Shaping a nanobody against a cell wall hydrolase

The target is a cell wall hydrolase from Rhodospirillales, or possibly one domain of it. The binding site is mostly helical, with hydrophobic side chains near a cluster of arginines and a few loops completing the surface. All structures and binding effects described here are computed predictions, not laboratory measurements.

Target sequence: MSTPILATAADLDIMARTLWAEARGEGIPGMMAVAHVICERRRRRRWYGKSVPGFDDHTIAAVCRKEWQFSCWNAGDPNLPKLLAVDLSDRHFRRAMLVACAVVNGEAGYGDITQGSDHYYAMNTPIPKWARGRQHVVAIGRHLFFNDIP

Starting nanobody sequence: QVQLQESGGGLVQAGSSLRLACAATGSLSSIDYVGWYRQAPGKQRGMVAIITTDGDALYADSVKGRFTISRDNAKNTVYLQMNSLKPEDTATYYCHALKFTYRGGVLSKTDYWGQGTQVTVSS

Residues are numbered sequentially along each chain, without an antibody numbering scheme. Each variant is built from the best design so far, the baseline, and compared with it.

The first swap is aspartate 56 to threonine, in the nanobody's CDR2 loop, where the aspartate forms salt bridges with the target's Arg91 and Arg95. The variant ranks worse. The pose shifts, and threonine lies against Arg95 with a hydrogen bond, probably a poor substitute for charge pairing in this setting.

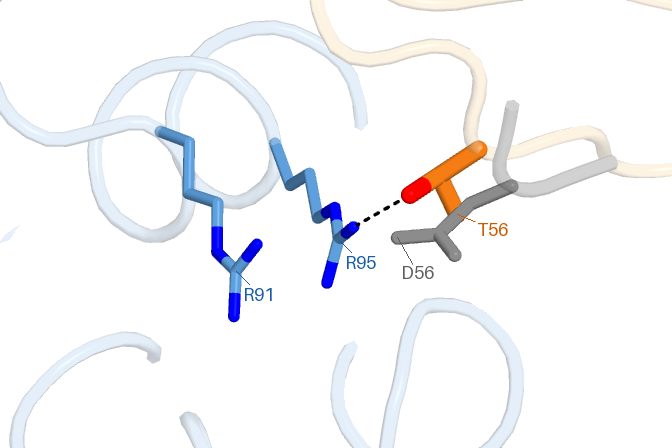
Aspartate 56 (gray) to threonine (orange), with the target's Arg91 and Arg95 in blue. Only one of the repeated predictions is pictured each time, with dashes for its possible hydrogen bonds; a bond that most other predictions lack is treated as absent in the text.

Phenylalanine 100 to isoleucine changes a CDR3 residue that rests on the target's Leu88, Met97, Leu98 and Cys101. Predicted affinity falls sharply, and no reliable pose emerges. Isoleucine is hydrophobic too, so the ring's size and shape likely matter for covering this patch.

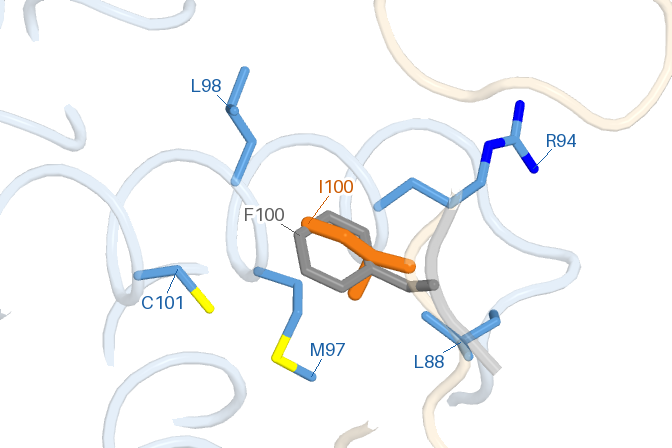
Phenylalanine 100 to isoleucine, overlaid on the earlier pose near target Leu88, Met97, Leu98 and Cys101.

Also in CDR3, leucine 98 to isoleucine alters a side chain that only grazes the target's own Leu98. This variant ranks far better and becomes the baseline. The isoleucine has no lasting contact with the target, so contacts do not explain the gain.

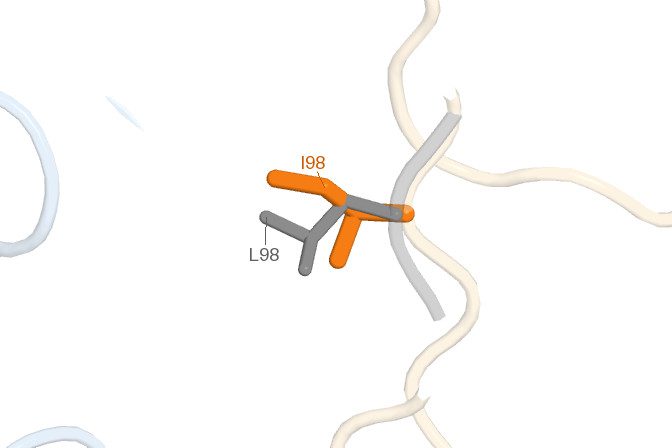
Leucine 98 to isoleucine, overlaid on the new pose, with no target residue close enough to draw.

Tyrosine 102 to phenylalanine removes the hydroxyl from a CDR3 residue that hydrogen bonds to the target's Asp13 and Arg17. The variant is predicted to bind more weakly. Phenylalanine only brushes those residues, which suggests that it gives up the bonds without finding useful packing in return.

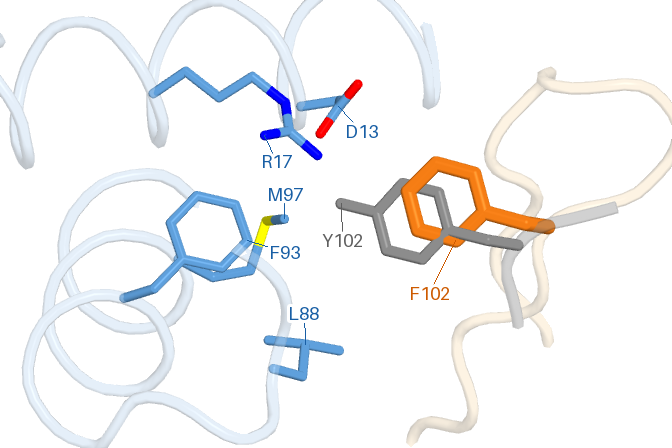
Tyrosine 102 to phenylalanine, beside target Asp13, Arg17 and Leu88.

Aspartate 56 to glutamine puts a longer, neutral side chain in place of the partner of target Arg91 and Arg95. Predicted affinity is lower. The pose shifts, and glutamine hydrogen bonds to the backbone of target Ile28. The nanobody's Asp54 picks up Arg95, but that apparently cannot offset the lost salt bridges and rearranged packing.

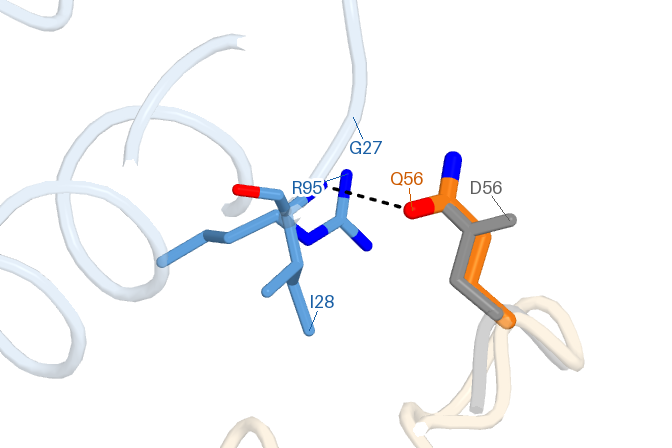
Aspartate 56 to glutamine, overlaid on the new pose near target Gly27, Ile28 and Arg95.

The next variant combines tyrosine 33 to valine in CDR1, aspartate 54 to tryptophan and leucine 58 to tryptophan in CDR2, and phenylalanine 100 to threonine. On the target, the tyrosine touches Arg94, Met97 and Leu98; the aspartate Arg91 and Arg94; the leucine Ile28, Leu98 and Tyr110; and the phenylalanine Leu88 and Met97. The combination ranks worse. The nanobody sits differently, with both tryptophans against target Ile28, while the valine and threonine make little or no contact. Those losses may outweigh the new packing, though no single swap can be blamed.

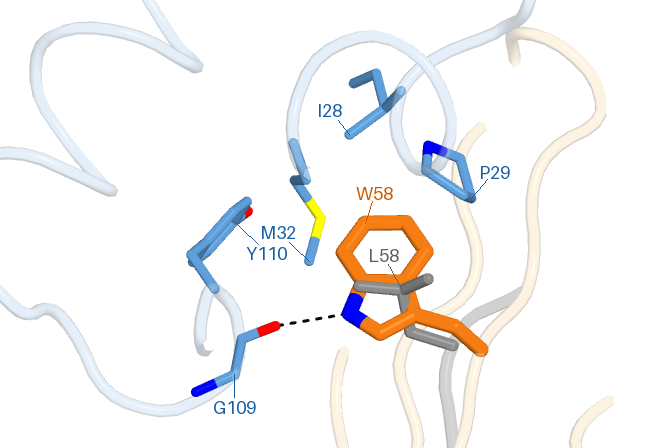
Leucine 58 to tryptophan, overlaid on the new pose near target Ile28, Pro29, Met32 and Tyr110.

Threonine 53 to leucine, aspartate 54 to phenylalanine and alanine 57 to proline in CDR2 come with leucine 107 to isoleucine in CDR3. The threonine and alanine skim target Arg94 and Ile28 respectively, the aspartate pairs with Arg91 and Arg94, and the leucine lies on Ala9, Asp13 and Met97. Predicted affinity is far lower. With no dependable pose to inspect, the lost charge and proline's restricted backbone are only possible causes.

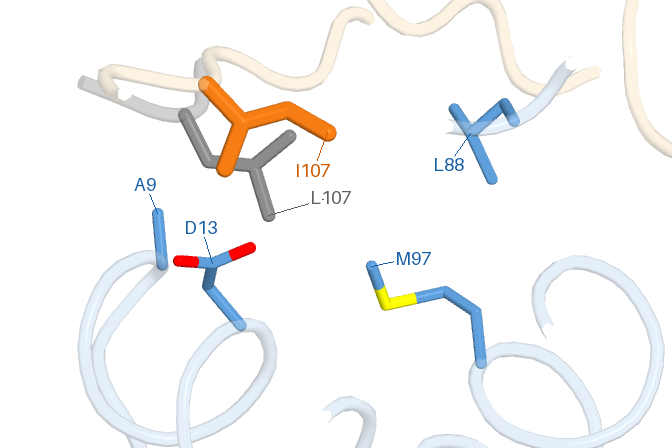
Leucine 107 to isoleucine, overlaid on the earlier pose near target Ala9, Asp13 and Met97.

Another set is aspartate 54 to arginine, aspartate 56 to isoleucine, alanine 57 to serine and leucine 107 to alanine. Between them, the aspartates engage target Arg91, Arg94 and Arg95, while the alanine and leucine have the contacts just described. The set is predicted to be strongly deleterious, and its placement is uncertain. Removing two negative charges and adding a positive one beside these arginines plausibly turns attraction into repulsion.

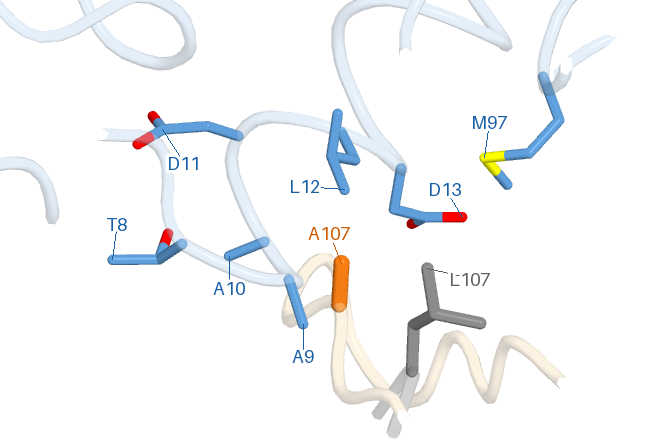
Leucine 107 to alanine, overlaid on the earlier pose near target Ala9, Leu12, Asp13 and Met97.

Aspartate 54 to tryptophan now joins tyrosine 59 to glutamine, phenylalanine 100 to tyrosine and tyrosine 102 to phenylalanine. In that order, the old residues meet the target at Arg91 and Arg94, at Tyr110 through a backbone hydrogen bond, at Leu88 and Met97, and at Asp13 and Arg17. The variant ranks far worse and cannot be placed with confidence. Disturbing CDR2 and CDR3 together may leave too little to anchor it.

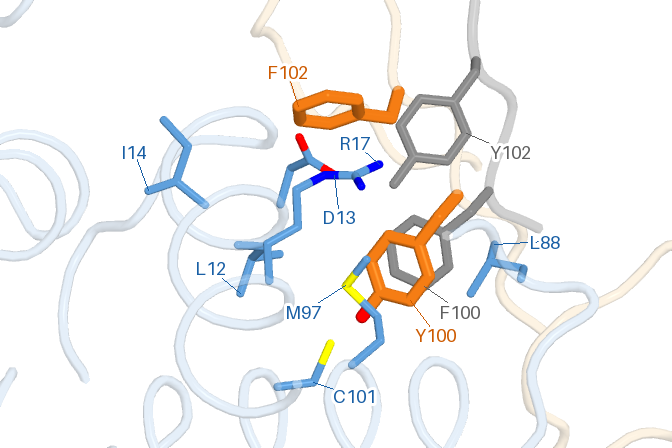
Phenylalanine 100 to tyrosine and tyrosine 102 to phenylalanine, overlaid on the earlier pose near target Asp13, Arg17, Leu88 and Met97.

Tyrosine 33 to phenylalanine edits a residue that hydrogen bonds to the backbone of target Arg94 and lies against Arg94, Met97 and Leu98. Predicted affinity rises, and the swap is carried forward. The ring stays on Met97 and Leu98 without the bond, although the nanobody's Leu107 leaves Met97. A plain aromatic ring may suit these nonpolar neighbors better.

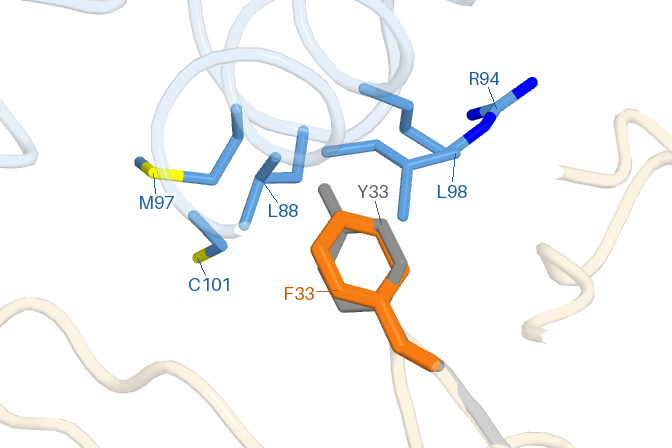
Tyrosine 33 to phenylalanine, beside target Arg94, Met97 and Leu98.

Aspartate 56 to tyrosine replaces a residue that now pairs with target Arg95 alone. The variant is predicted to bind much more weakly, with no trustworthy pose. This baseline seems to depend on a negative charge near Arg95.

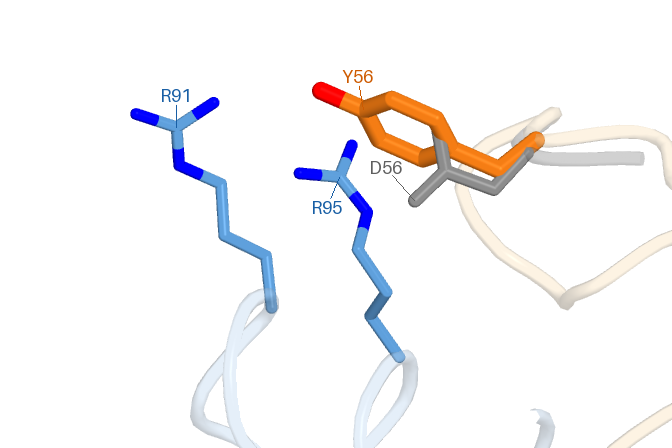
Aspartate 56 to tyrosine, overlaid on the earlier pose near target Arg91 and Arg95.

The next variant makes four swaps: threonine 52 to aspartate, aspartate 56 to tyrosine, leucine 58 to tyrosine and isoleucine 98 to arginine. Beforehand, the threonine grazes target Leu98, the aspartate pairs with Arg95, the leucine touches Ile28, Leu98 and Tyr110, and the isoleucine has no stable partner. The combination is predicted to be beneficial and becomes the baseline.

In a shifted pose, the nanobody's Asp52 takes over the salt bridge to target Arg95. Its Tyr56 rests on target Ile28 and Arg95 and bonds to the Ile28 backbone, while its Tyr58 covers Ile28, Pro29 and Met32. Its Arg98 leans on target Leu98 and pairs with Glu107. Moving the negative charge may be what makes tyrosine acceptable at position 56, though the contributions cannot be separated.

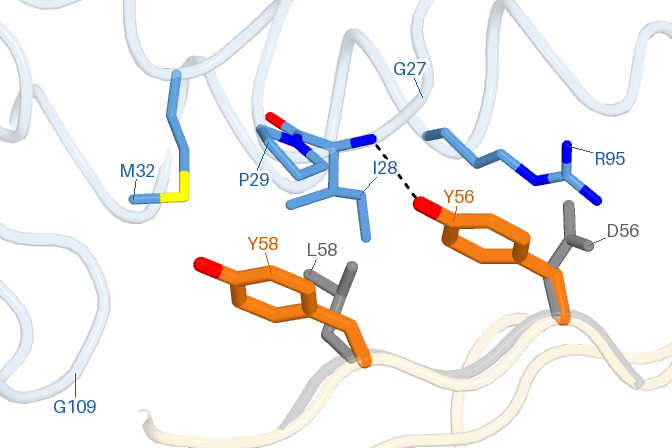
Leucine 58 to tyrosine and aspartate 56 to tyrosine, overlaid on the new pose near target Ile28, Pro29, Met32 and Arg95.

Lysine 109 to tryptophan enlarges a CDR3 residue that just reaches target Asn105. The swap is predicted to be neutral and is not kept. Tryptophan settles on target Leu12 and Cys101, but the nanobody's Arg98 loses its packing, so the effects may cancel.

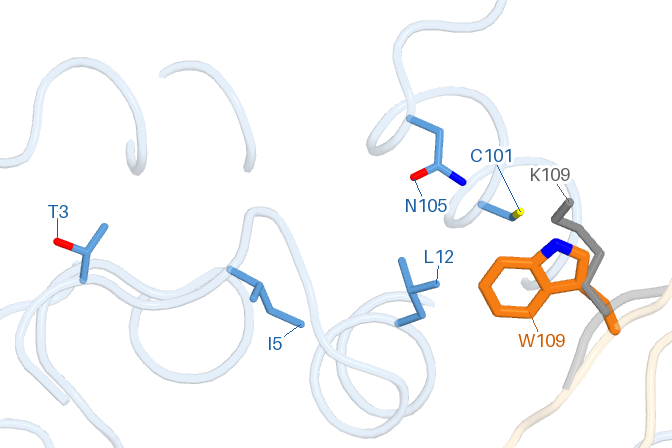
Lysine 109 to tryptophan, beside target Leu12, Cys101 and Asn105.

Serine 108 to glycine removes a neighboring side chain with no consistent target contact. Predicted affinity is about the same, and the baseline stands. Glycine finds no regular partner either, which may be why little changes.

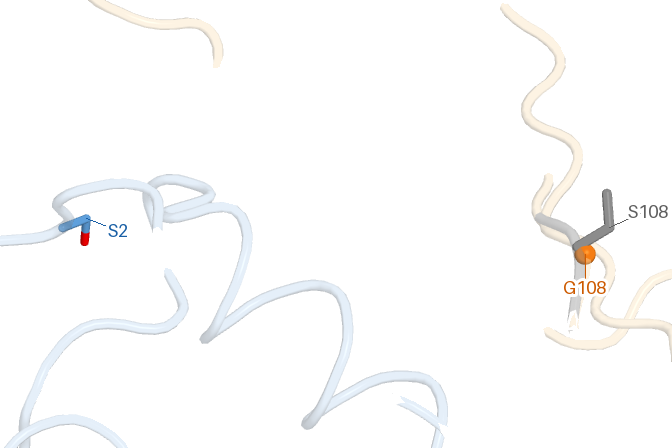
Serine 108 to glycine, with target Ser2.

Phenylalanine 100 to asparagine places a small polar group where the ring spans target Leu88, Met97, Leu98 and Cys101. Predicted affinity falls steeply. The pose shifts and asparagine retains only Leu98, again suggesting that this patch needs a broad nonpolar side chain.

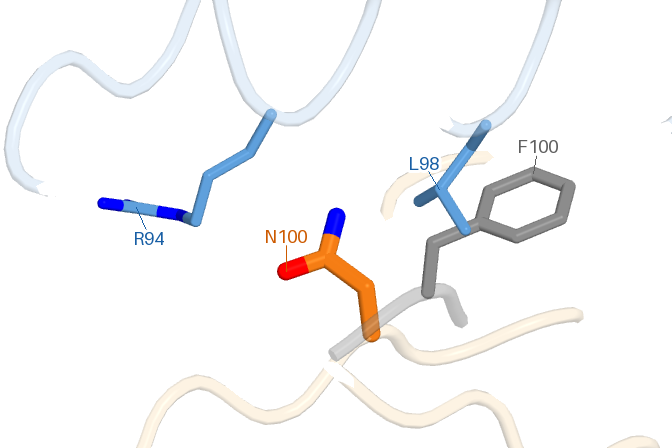
Phenylalanine 100 to asparagine, overlaid on the new pose near target Arg94 and Leu98.

Tyrosine 102 to leucine changes a residue that currently bonds to target Asp13 and rests on Leu88. The variant ranks about level, so tyrosine stays. Leucine drops the bond but holds on to Leu88, a contact phenylalanine did not make in the earlier baseline. Packing may therefore be enough here.

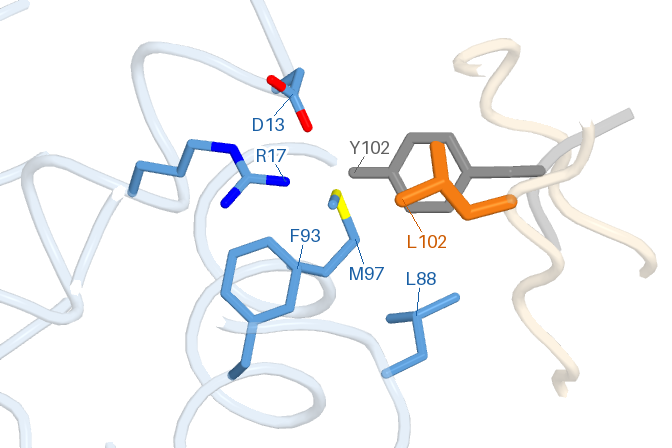
Tyrosine 102 to leucine, beside target Asp13, Arg17 and Leu88.

Phenylalanine 33 to tyrosine, aspartate 52 to serine, tyrosine 56 to aspartate and tyrosine 58 to leucine come together next. The phenylalanine touches target Arg94, Arg95 and Leu98, the aspartate pairs with Arg95, and the tyrosines cover the Ile28 patch. The variant ranks far worse. The new aspartate pairs with Arg95, but serine has no steady contact, leucine misses Pro29 and Met32, and the Ile28 backbone bond is gone. One salt bridge apparently cannot replace the wider network.

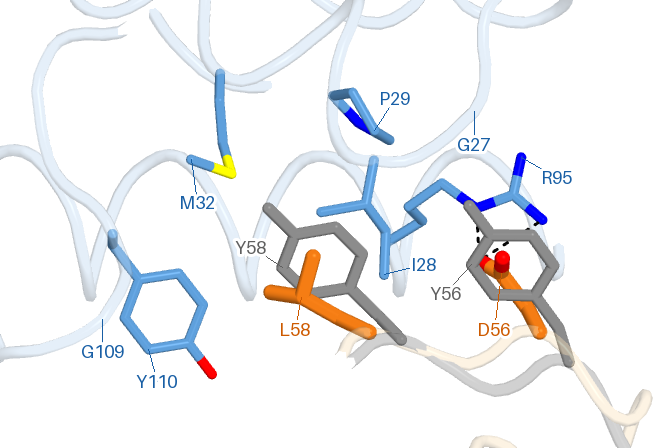
Tyrosine 58 to leucine and tyrosine 56 to aspartate, near target Ile28, Pro29, Met32 and Arg95.

Tyrosine 56 to aspartate and tyrosine 58 to leucine are also tried with threonine 53 to serine and lysine 109 to phenylalanine. The tyrosines sit on the target's Ile28 patch, the threonine hydrogen bonds to Arg94, and the lysine skims Asn105. Predicted affinity is much lower. Leucine covers the patch this time and phenylalanine reaches target Cys101, but the Ile28 and Arg94 hydrogen bonds disappear, as does the salt bridge from the nanobody's Asp54 to Arg94. Both variants that drop the tyrosine pair suggest it matters, though neither isolates it.

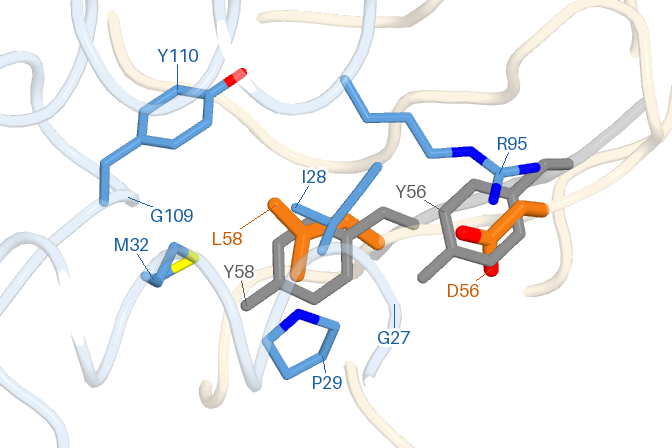
Tyrosine 58 to leucine and tyrosine 56 to aspartate, near target Ile28, Met32, Arg95 and Tyr110.

The best design overall differs from the start at Phe33, Asp52, Tyr56, Tyr58 and Arg98. It ranks far better than the starting nanobody, and its interface is predicted with confidence.

Final nanobody sequence: QVQLQESGGGLVQAGSSLRLACAATGSLSSIDFVGWYRQAPGKQRGMVAIIDTDGYAYYADSVKGRFTISRDNAKNTVYLQMNSLKPEDTATYYCHARKFTYRGGVLSKTDYWGQGTQVTVSS

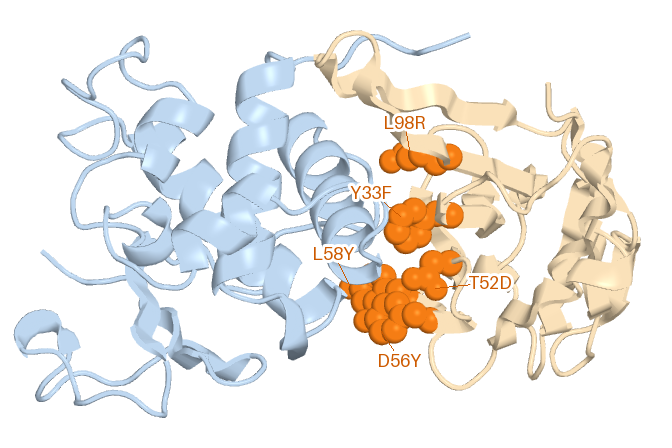
The final complex, with the target pale blue, the nanobody pale orange and side chains that differ from the start as orange spheres.

Against this target, the predictions favor phenylalanines at nanobody positions 33 and 100 over the hydrophobic surface around target Leu98, and aspartates at 52 and 54 facing the arginine cluster. With those acids in place, they favor tyrosines at 56 and 58 on the target's Ile28 patch, accompanied by an arginine at 98 that reaches target Glu107. Nanobody position 102 accepts tyrosine or leucine, and 108 and 109 tolerate the single swaps tried. The changes to avoid are replacing the nanobody's Phe100, dropping its tyrosine pair, and removing an acid from CDR2 without supplying another nearby.